The target is guanylate kinase from unclassified Candidatus Gracilibacteria.

Target sequence: MNKTIFILSGPAGVGKTTIWHKIEHRVPHIAKIITTTSRDIRPGEINGVDYHFLSRADFEAKITAGDFIEYATVHTNLYGSTFSELDRILSENKNPLYIIEPQGMVYIKPVLEEEGYQVKTIFLLPPSIDELKKRLSARGTETPEQYAIRLNTALQELEQKNFYDIQVLNDDLETAQNHLIKIFSDHV

Starting binder sequence: MNLYIGPKIMIKLARKRLKDIKGNKPLYKEFKKYFKLYKKAVKAKDPKALEYNEKLFEIYAEWEKLQ

This is the structural model for those sequences.
């Protein structure tokens, strides 16, 4: 395994997915990991693009076989990422990108390293705590209690920044984009 | 947090980490206890497997600080 796996994290509200969507066409050697799910495909979704869709029985069989790196239940459906998906991307001579919350990185990095993968971790920082608070409150139909829980979670996630190889300040969106593109180019 | 680590991979990692901790008897004993609980919970499909997994990572992180 000669290509680096990138893990991109940051607190809820920092804009991890937004920044990826803005730069993905500029880094064609990077492929985001496609999540596997047990839920049914919906109209307009494409298997192998939006998700890898499996029956629940097939998903559970893959858990037993040891193919899942991690998985979770969301409502009644299973979601997870597989070593087979990592290996598919690597076989295409691309670098896999794992976008995940900071606590997930803590668990996943040592698992990947134990299996012999090279891993580079990137933490996306908000410009300030006040800016993070603004972003967390912007689309709220949330109660004050729900907001407080989300804010506390995000602050705890920020405390994990020093466990990452690289921190990227999301102060100026174009500057952050260029920084990520350089990282993805330099650590192939 | 609802995130499960793949059980086979987690067991493999935990075995290796138990060997790393071996020289610190209190942490080794605690890690071994939770590793047993984790394996039992995984076999039983008990959601406490999440709690035990978290504890295993916490014990190892404490050991790492002492290195």
């Amino acid at each position: 395994m000669n290509k680096t796996i990138f893990i991109l994290s940051g607190p809820a509200g920092v804009g991890k997915t937004t920044i990826w969507h803005k730069i993905e066409h500029r880094v064609p050697h990077i492929a985001k990991i496609i999540t596997t799910t047990s839920r049914d495909i919906r109209p307009g979704e494409i298997n192998g693009v939006d998700y890898h869709f499996l029956s629940r029985a097939d998903f559970e069989a893959k858990i037993t076989a040891g193919d899942f790196i991690e998985y979770a239940t969301v409502h009644t459906n299973l979601y997870g990422s597989t070593f087979s998906e990592l290996d598919r991307i690597l076989s295409e001579n691309k670098n896999p990108l794992y976008i995940i919350e900071p606590q997930g990185m803590v668990y996943i990095k040592p698992v990947l390293e134990e299996e012999g993968y090279q891993v580079k971790t990137i933490f996306l920082l908000p410009p300030s705590i006040d800016e993070l608070k603004k972003r967390l409150s912007a689309r709220g139909t949330e109660t004050p209690e729900q907001y407080a829980i989300r804010l506390n979670t995000a602050l705890q996630e920020l405390e994990q920044k020093n466990f990452y190889d690289i921190q990227v300040l999301n102060d100026d969106l174009e500057t952050a984009q260029n920084h990520l593109i350089k990282i993805f180019s330099d650590h192939v | 947090m609802n995130l499960y680590i793949g059980p086979k991979i987690m067991i493999k990692l935990a075995r290796k980490r138990l060997k790393d901790i071996k020289g610190n008897k209190p942490l080794y004993k605690e890690f071994k206890k939770y590793f047993k609980l984790y394996k039992k919970a995984v076999k039983a499909k008990d959601p406490k497997a999440l709690e035990y997994n978290e504890k295993l990572f916490e014990i190892y992180a404490e050991w790492e600080k002492l290195q």

All structures and binding effects described here are computational predictions, and none has been measured.

Within the binder, F57A sharply decreases predicted affinity. Phe57, in the binder's third helix, rests against target Tyr107. With alanine the complex cannot be reliably modelled, probably because a methyl group cannot replace the aromatic contact.

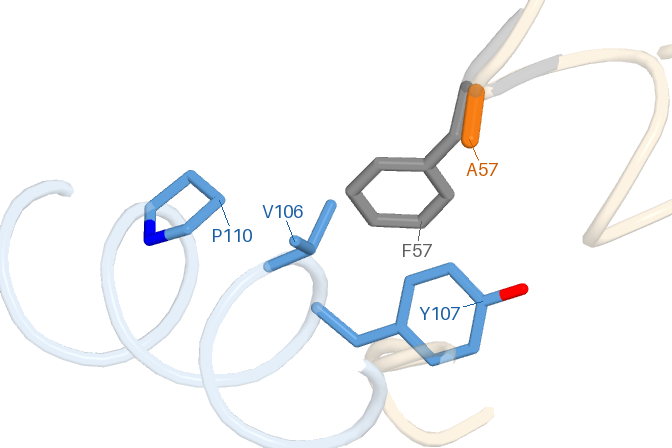
F57A overlaid on the parent pose near target Val106, Tyr107 and Pro110, with the old side chain gray, the new one orange and target residues blue. Only one of the repeated predictions is pictured each time, with dashes for its possible hydrogen bonds; the discussion ignores those that don't recur across predictions.

Swapped into the parent sequence, L3M/K16N/F57K severely impairs predicted binding. In the parent, Leu3 contacts target Glu70 and Lys16 forms a salt bridge with target Glu114. The mutant, whose placement is uncertain, lacks both that lysine's charge and the Phe57 ring, and either loss could contribute.

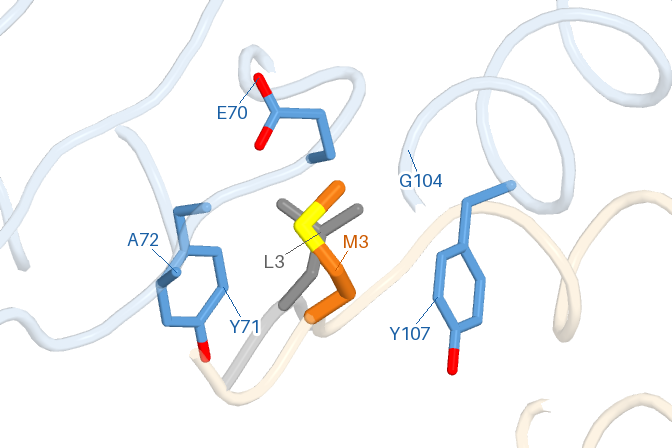
L3M with target Glu70, Gly104 and Tyr107.

Judged against the parent sequence, L13Y confers greatly diminished binding in the model. Leu13, in the first helix, lies against target Glu114. No dependable pose emerges with tyrosine, whose rigid ring may be too bulky here.

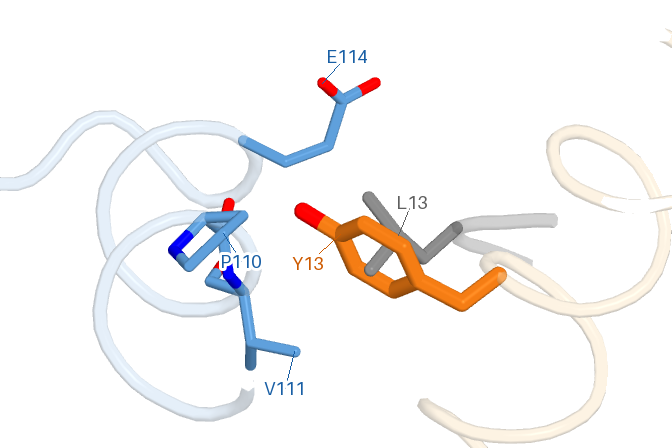
L13Y with target Pro110, Val111 and Glu114.

Comparing K8P with the parent sequence gives the parent a large predicted advantage. Lys8 hydrogen-bonds to the backbone of target Thr64 and touches Ala65 and Gly66. Proline cannot donate that bond and may distort the start of the first helix, leaving the binding mode unresolved.

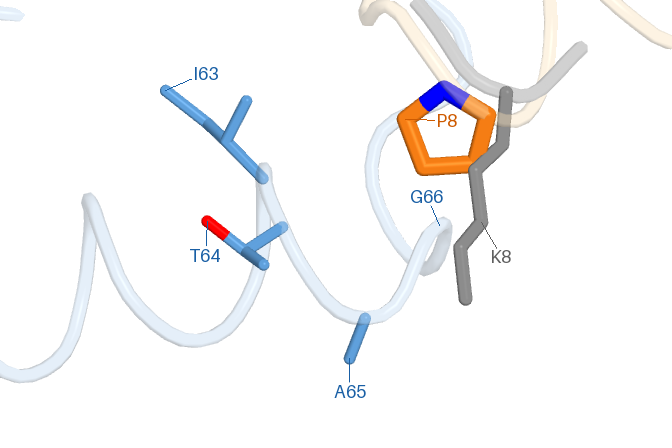
K8P with target Thr64, Ala65 and Gly66.

The L3M/E54K mutant is predicted to be a stronger binder. Met3, in the N-terminal loop, keeps leucine's contact with target Glu70 and also reaches Gly104, Tyr107 and Ile108, while binder Ile9 gains a contact with Glu114. Position 54 only grazes Tyr107 before and after. Methionine's reach is a plausible explanation, but the two effects are not separated. Both mutations enter the parent sequence.

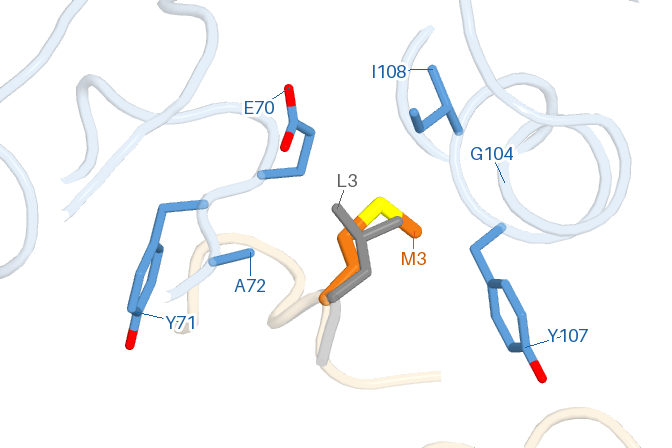
L3M with target Glu70, Gly104, Tyr107 and Ile108.

The F57Y mutation greatly decreases predicted affinity. Tyrosine retains the ring that meets target Tyr107, yet yields no reliable complex. Together with F57A, this suggests that the site needs a large side chain but has no place for a polar hydroxyl.

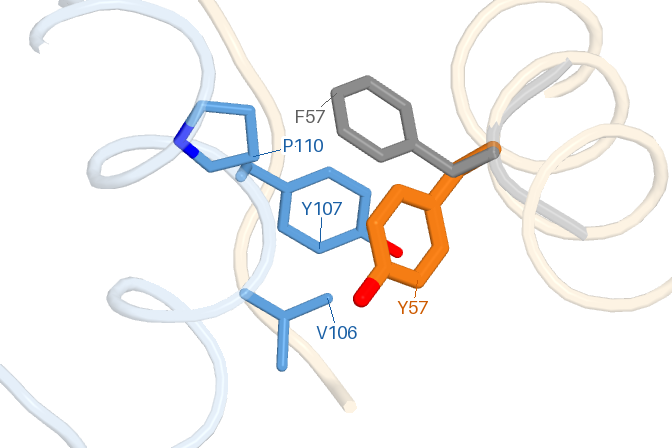
F57Y overlaid on the parent pose near target Val106, Tyr107 and Pro110.

Introducing M3Q strongly impairs modelled binding. Met3 lies among target Glu70, Gly104, Tyr107 and Ile108. Glutamine is similar in length, but its amide is probably costly to bury there, and the binder's position becomes uncertain.

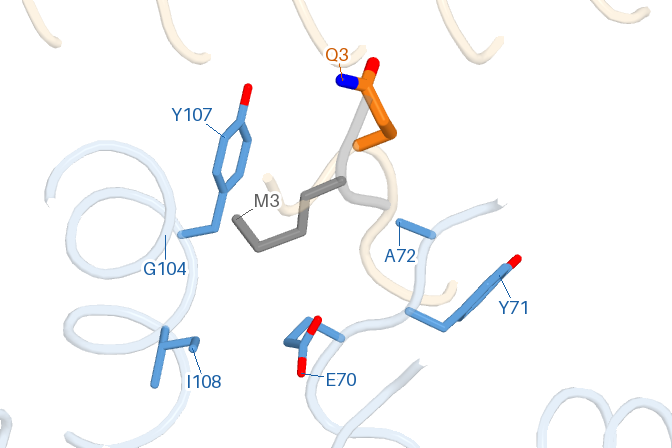
M3Q with target Glu70, Gly104, Tyr107 and Ile108.

Relative to the parent sequence, R17M/K54E confers much weaker predicted binding, without a trustworthy pose. Binder Arg17 and Lys54 only brush target Pro110 and Tyr107, respectively, so direct contacts explain little. The shift toward negative charge may be unfavorable near target Glu114 and Glu115.

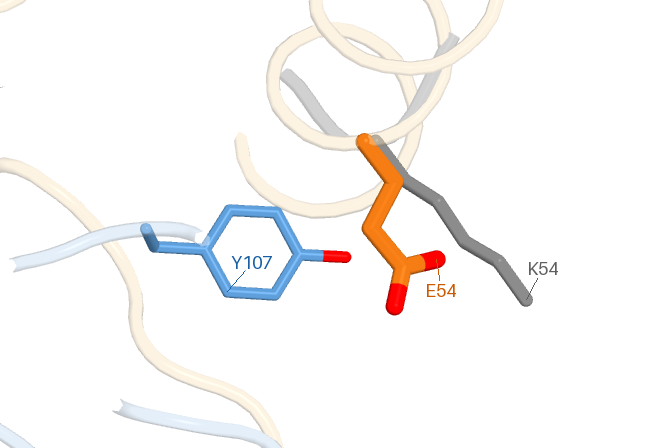
K54E overlaid on the parent pose near target Tyr107.

Between N53Q and the parent sequence, the predicted advantage goes to the mutant. Either amide, in the third helix, makes only marginal contact with target Tyr107. Binder Ile5 gains a contact with target Val111, and Met1 settles against Gln103, so the benefit may be an indirect adjustment of the loop. N53Q is carried forward.

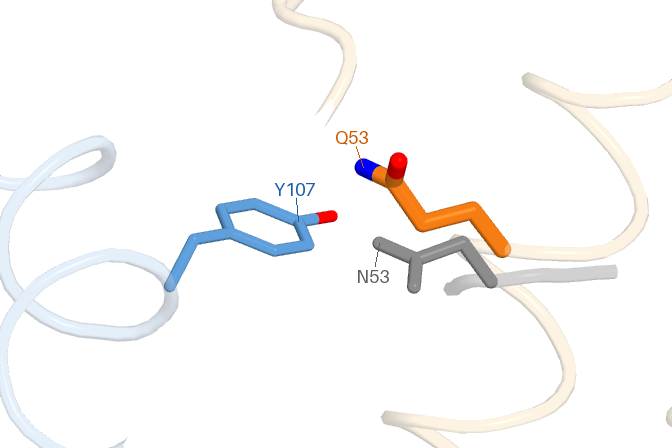
N53Q with target Tyr107.

As a variant of the parent sequence, G6Y/K8H/R17W is expected to be a far weaker binder. Gly6 makes a backbone hydrogen bond with target Ile69. Tyr6 loses it, instead bonding to the Ile63 backbone and touching Gly66 and Phe68. His8 gives up lysine's contact with Gly66, while Trp17 leans on Pro110. The binder's Pro7–Ile63 and Ile9–Glu115 contacts and its Lys16–Glu114 salt bridge also disappear, suggesting that the new rings displace the first helix.

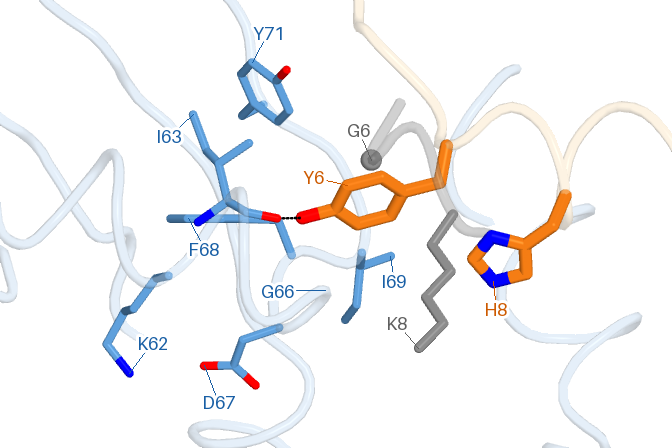
G6Y/K8H with target Ile63, Gly66, Phe68 and Ile69.

The I9L mutation decreases predicted affinity. Leu9 retains isoleucine's contacts with target Phe83, Val111 and Glu115 and adds Ile69, while binder Lys16 gains packing against Glu114. These contacts do not explain the decline, although isoleucine's branching may fit this largely hydrophobic patch better.

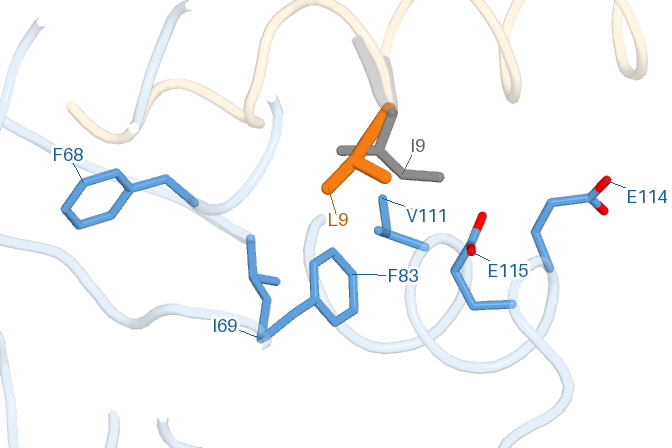
I9L with target Ile69, Phe83, Val111 and Glu115.

Placed in the parent sequence, M3I impairs predicted binding. Ile3 still touches target Glu70 but no longer reaches Gly104 or Ile108. Binder Phe57 gains a contact with Val106, but the Met1–Gln103 contact and Lys16–Glu114 salt bridge are lost. Taken with M3Q, this suggests that position 3 needs both length and nonpolar character.

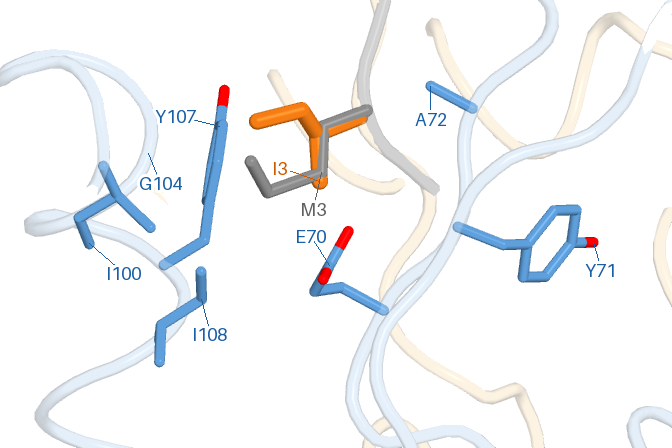
M3I with target Glu70, Gly104 and Ile108.

Judged against the parent sequence, Y4Q/R17M/K39I confers greatly diminished predicted binding. Gln4 keeps tyrosine's backbone hydrogen bond and packing with target Tyr71 and adds a further hydrogen bond to it. Met17 loses arginine's light touch on Pro110, and position 39 stays clear of the target. The Ile9–Glu115 contact is lost, and Lys16 rests against Glu114 without its salt bridge. Reduced positive charge may again contribute, but no mutation is isolated.

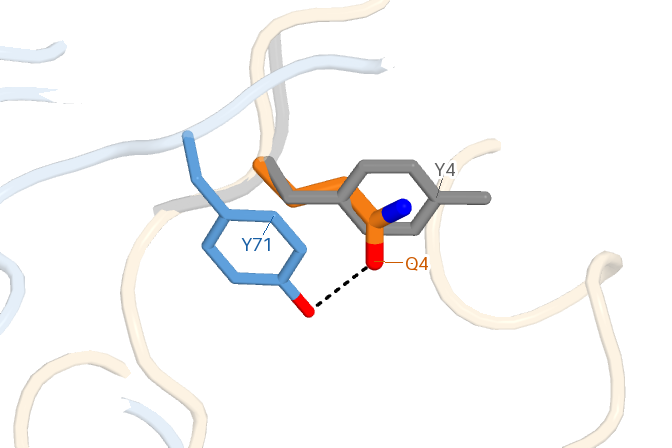
Y4Q with target Tyr71.

M1H and the parent sequence are roughly tied in predicted binding. Met1 lies against target Gln103 and Tyr107, whereas His1 makes no lasting contact, so this terminal packing appears dispensable. The parent keeps Met1.

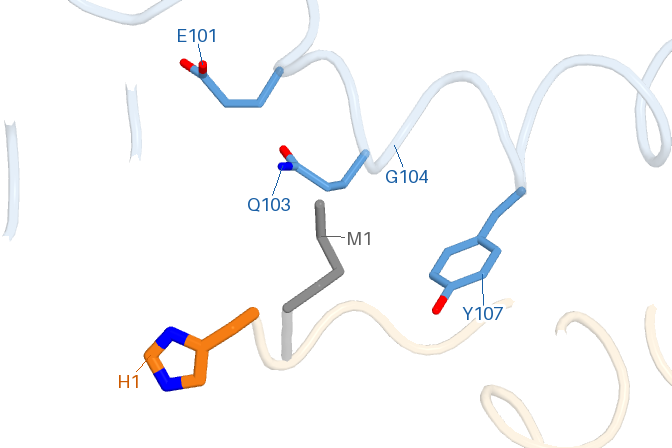
M1H with target Gln103 and Tyr107.

The Y4L mutant is modelled as about equally effective a binder as the parent sequence. Leu4 preserves both the backbone hydrogen bond and the packing with target Tyr71, and binder Met1 gains a contact with Gly104. An aromatic ring seems unnecessary here, although Tyr4 is retained.

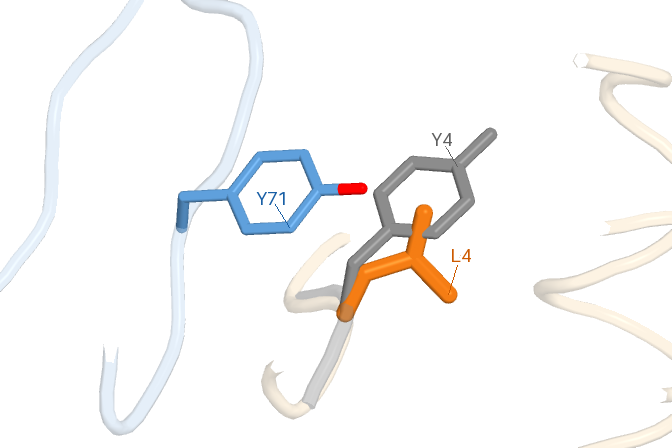
Y4L with target Tyr71.

Within the binder, K12L/L13R/R17L sharply decreases predicted affinity, and no credible complex is obtained. In the parent, Lys12 touches target Glu114 and forms a salt bridge with Glu115, while Leu13 and Arg17 skim the surface around Pro110. Removing that salt bridge and placing a charge near Pro110 and Val111 are both possible causes.

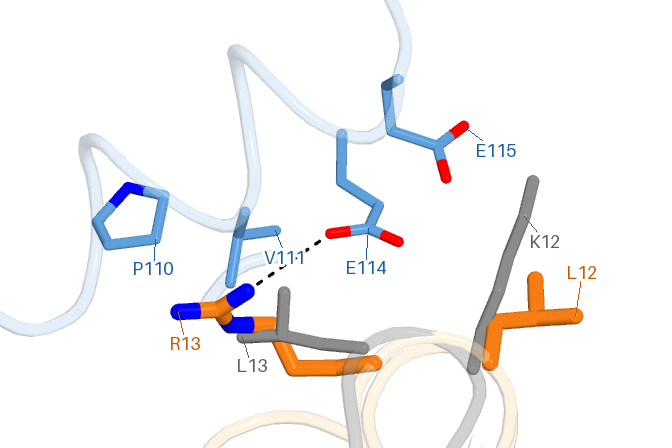
K12L/L13R with target Pro110, Val111, Glu114 and Glu115.

Swapped into the parent sequence, Y4M/G6N/K8R boosts predicted binding. Met4 maintains the interactions with target Tyr71. Asn6, unlike the earlier tyrosine, keeps the backbone bond to Ile69, and it adds packing there and hydrogen bonds to the Gly66 and Phe68 backbone. Arg8 trades lysine's contact with Gly66 for a salt bridge with Glu115. Binder Lys16 gains packing against Glu114, while Pro7 leaves Ile63. The new polar interactions plausibly drive the gain, though their contributions are not separated. All three mutations are kept.

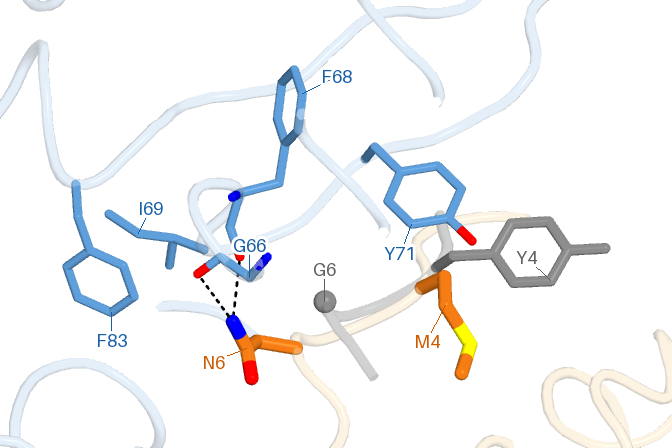
Y4M/G6N with target Gly66, Phe68, Ile69 and Tyr71.

Relative to this new parent sequence, I5K/K12Q confers much poorer predicted binding and an indeterminate pose. Lysine introduces a charge where Ile5 meets target Tyr107 and Val111, and glutamine cannot reproduce the Lys12–Glu115 salt bridge. Either change could be responsible.

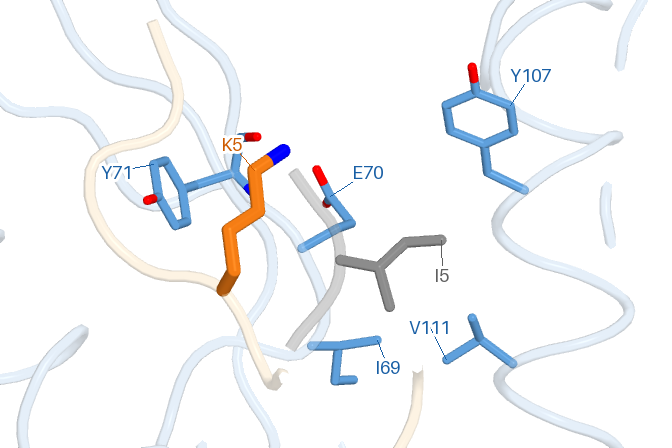
I5K overlaid on the parent pose near target Tyr107 and Val111.

The best design overall carries L3M/Y4M/G6N/K8R/N53Q/E54K. Its interface is modelled with confidence, and it is predicted to bind far better than the starting binder.

Final binder sequence: MNMMINPRIMIKLARKRLKDIKGNKPLYKEFKKYFKLYKKAVKAKDPKALEYQKKLFEIYAEWEKLQ

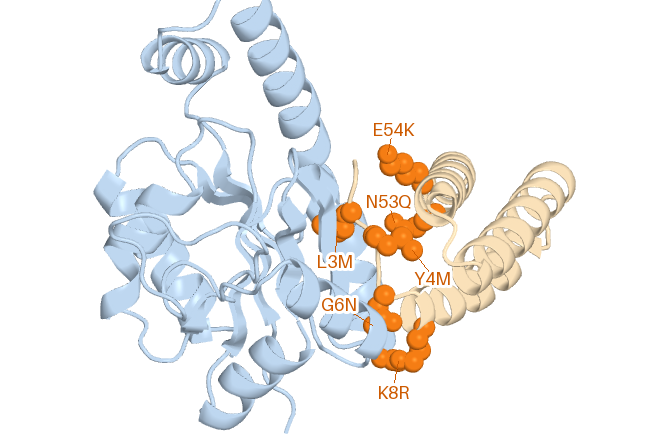
The final complex, with the target pale blue, the binder pale orange and side chains that differ from the start shown as orange spheres.

For this target, the predictions favor a binder whose N-terminal loop pairs, backbone to backbone, with the target strand at Ile69 and Tyr71. Binder position 4 accepts tyrosine, leucine or methionine, and the best design uses a small hydrogen-bonding side chain, asparagine, at position 6. Nonpolar residues cover the adjacent target surface: a long, flexible methionine at 3 against Tyr107 and Ile108, isoleucines at 5 and 9 around Val111, leucine at 13 on Pro110, and phenylalanine at 57 against Val106 and Tyr107. Basic residues at 8, 12 and 16 complement target Glu114 and Glu115. Glutamine is preferred to asparagine at 53, whereas the Met1 contacts appear optional.

The predictions disfavor glutamine or isoleucine at 3, proline at 8, leucine at 9, tyrosine at 13, and alanine or tyrosine at 57. Evidence from combined mutations alone also cautions against a charge at 5, a bulky ring at 6, and removal of the positive charges at 12, 16 and 17.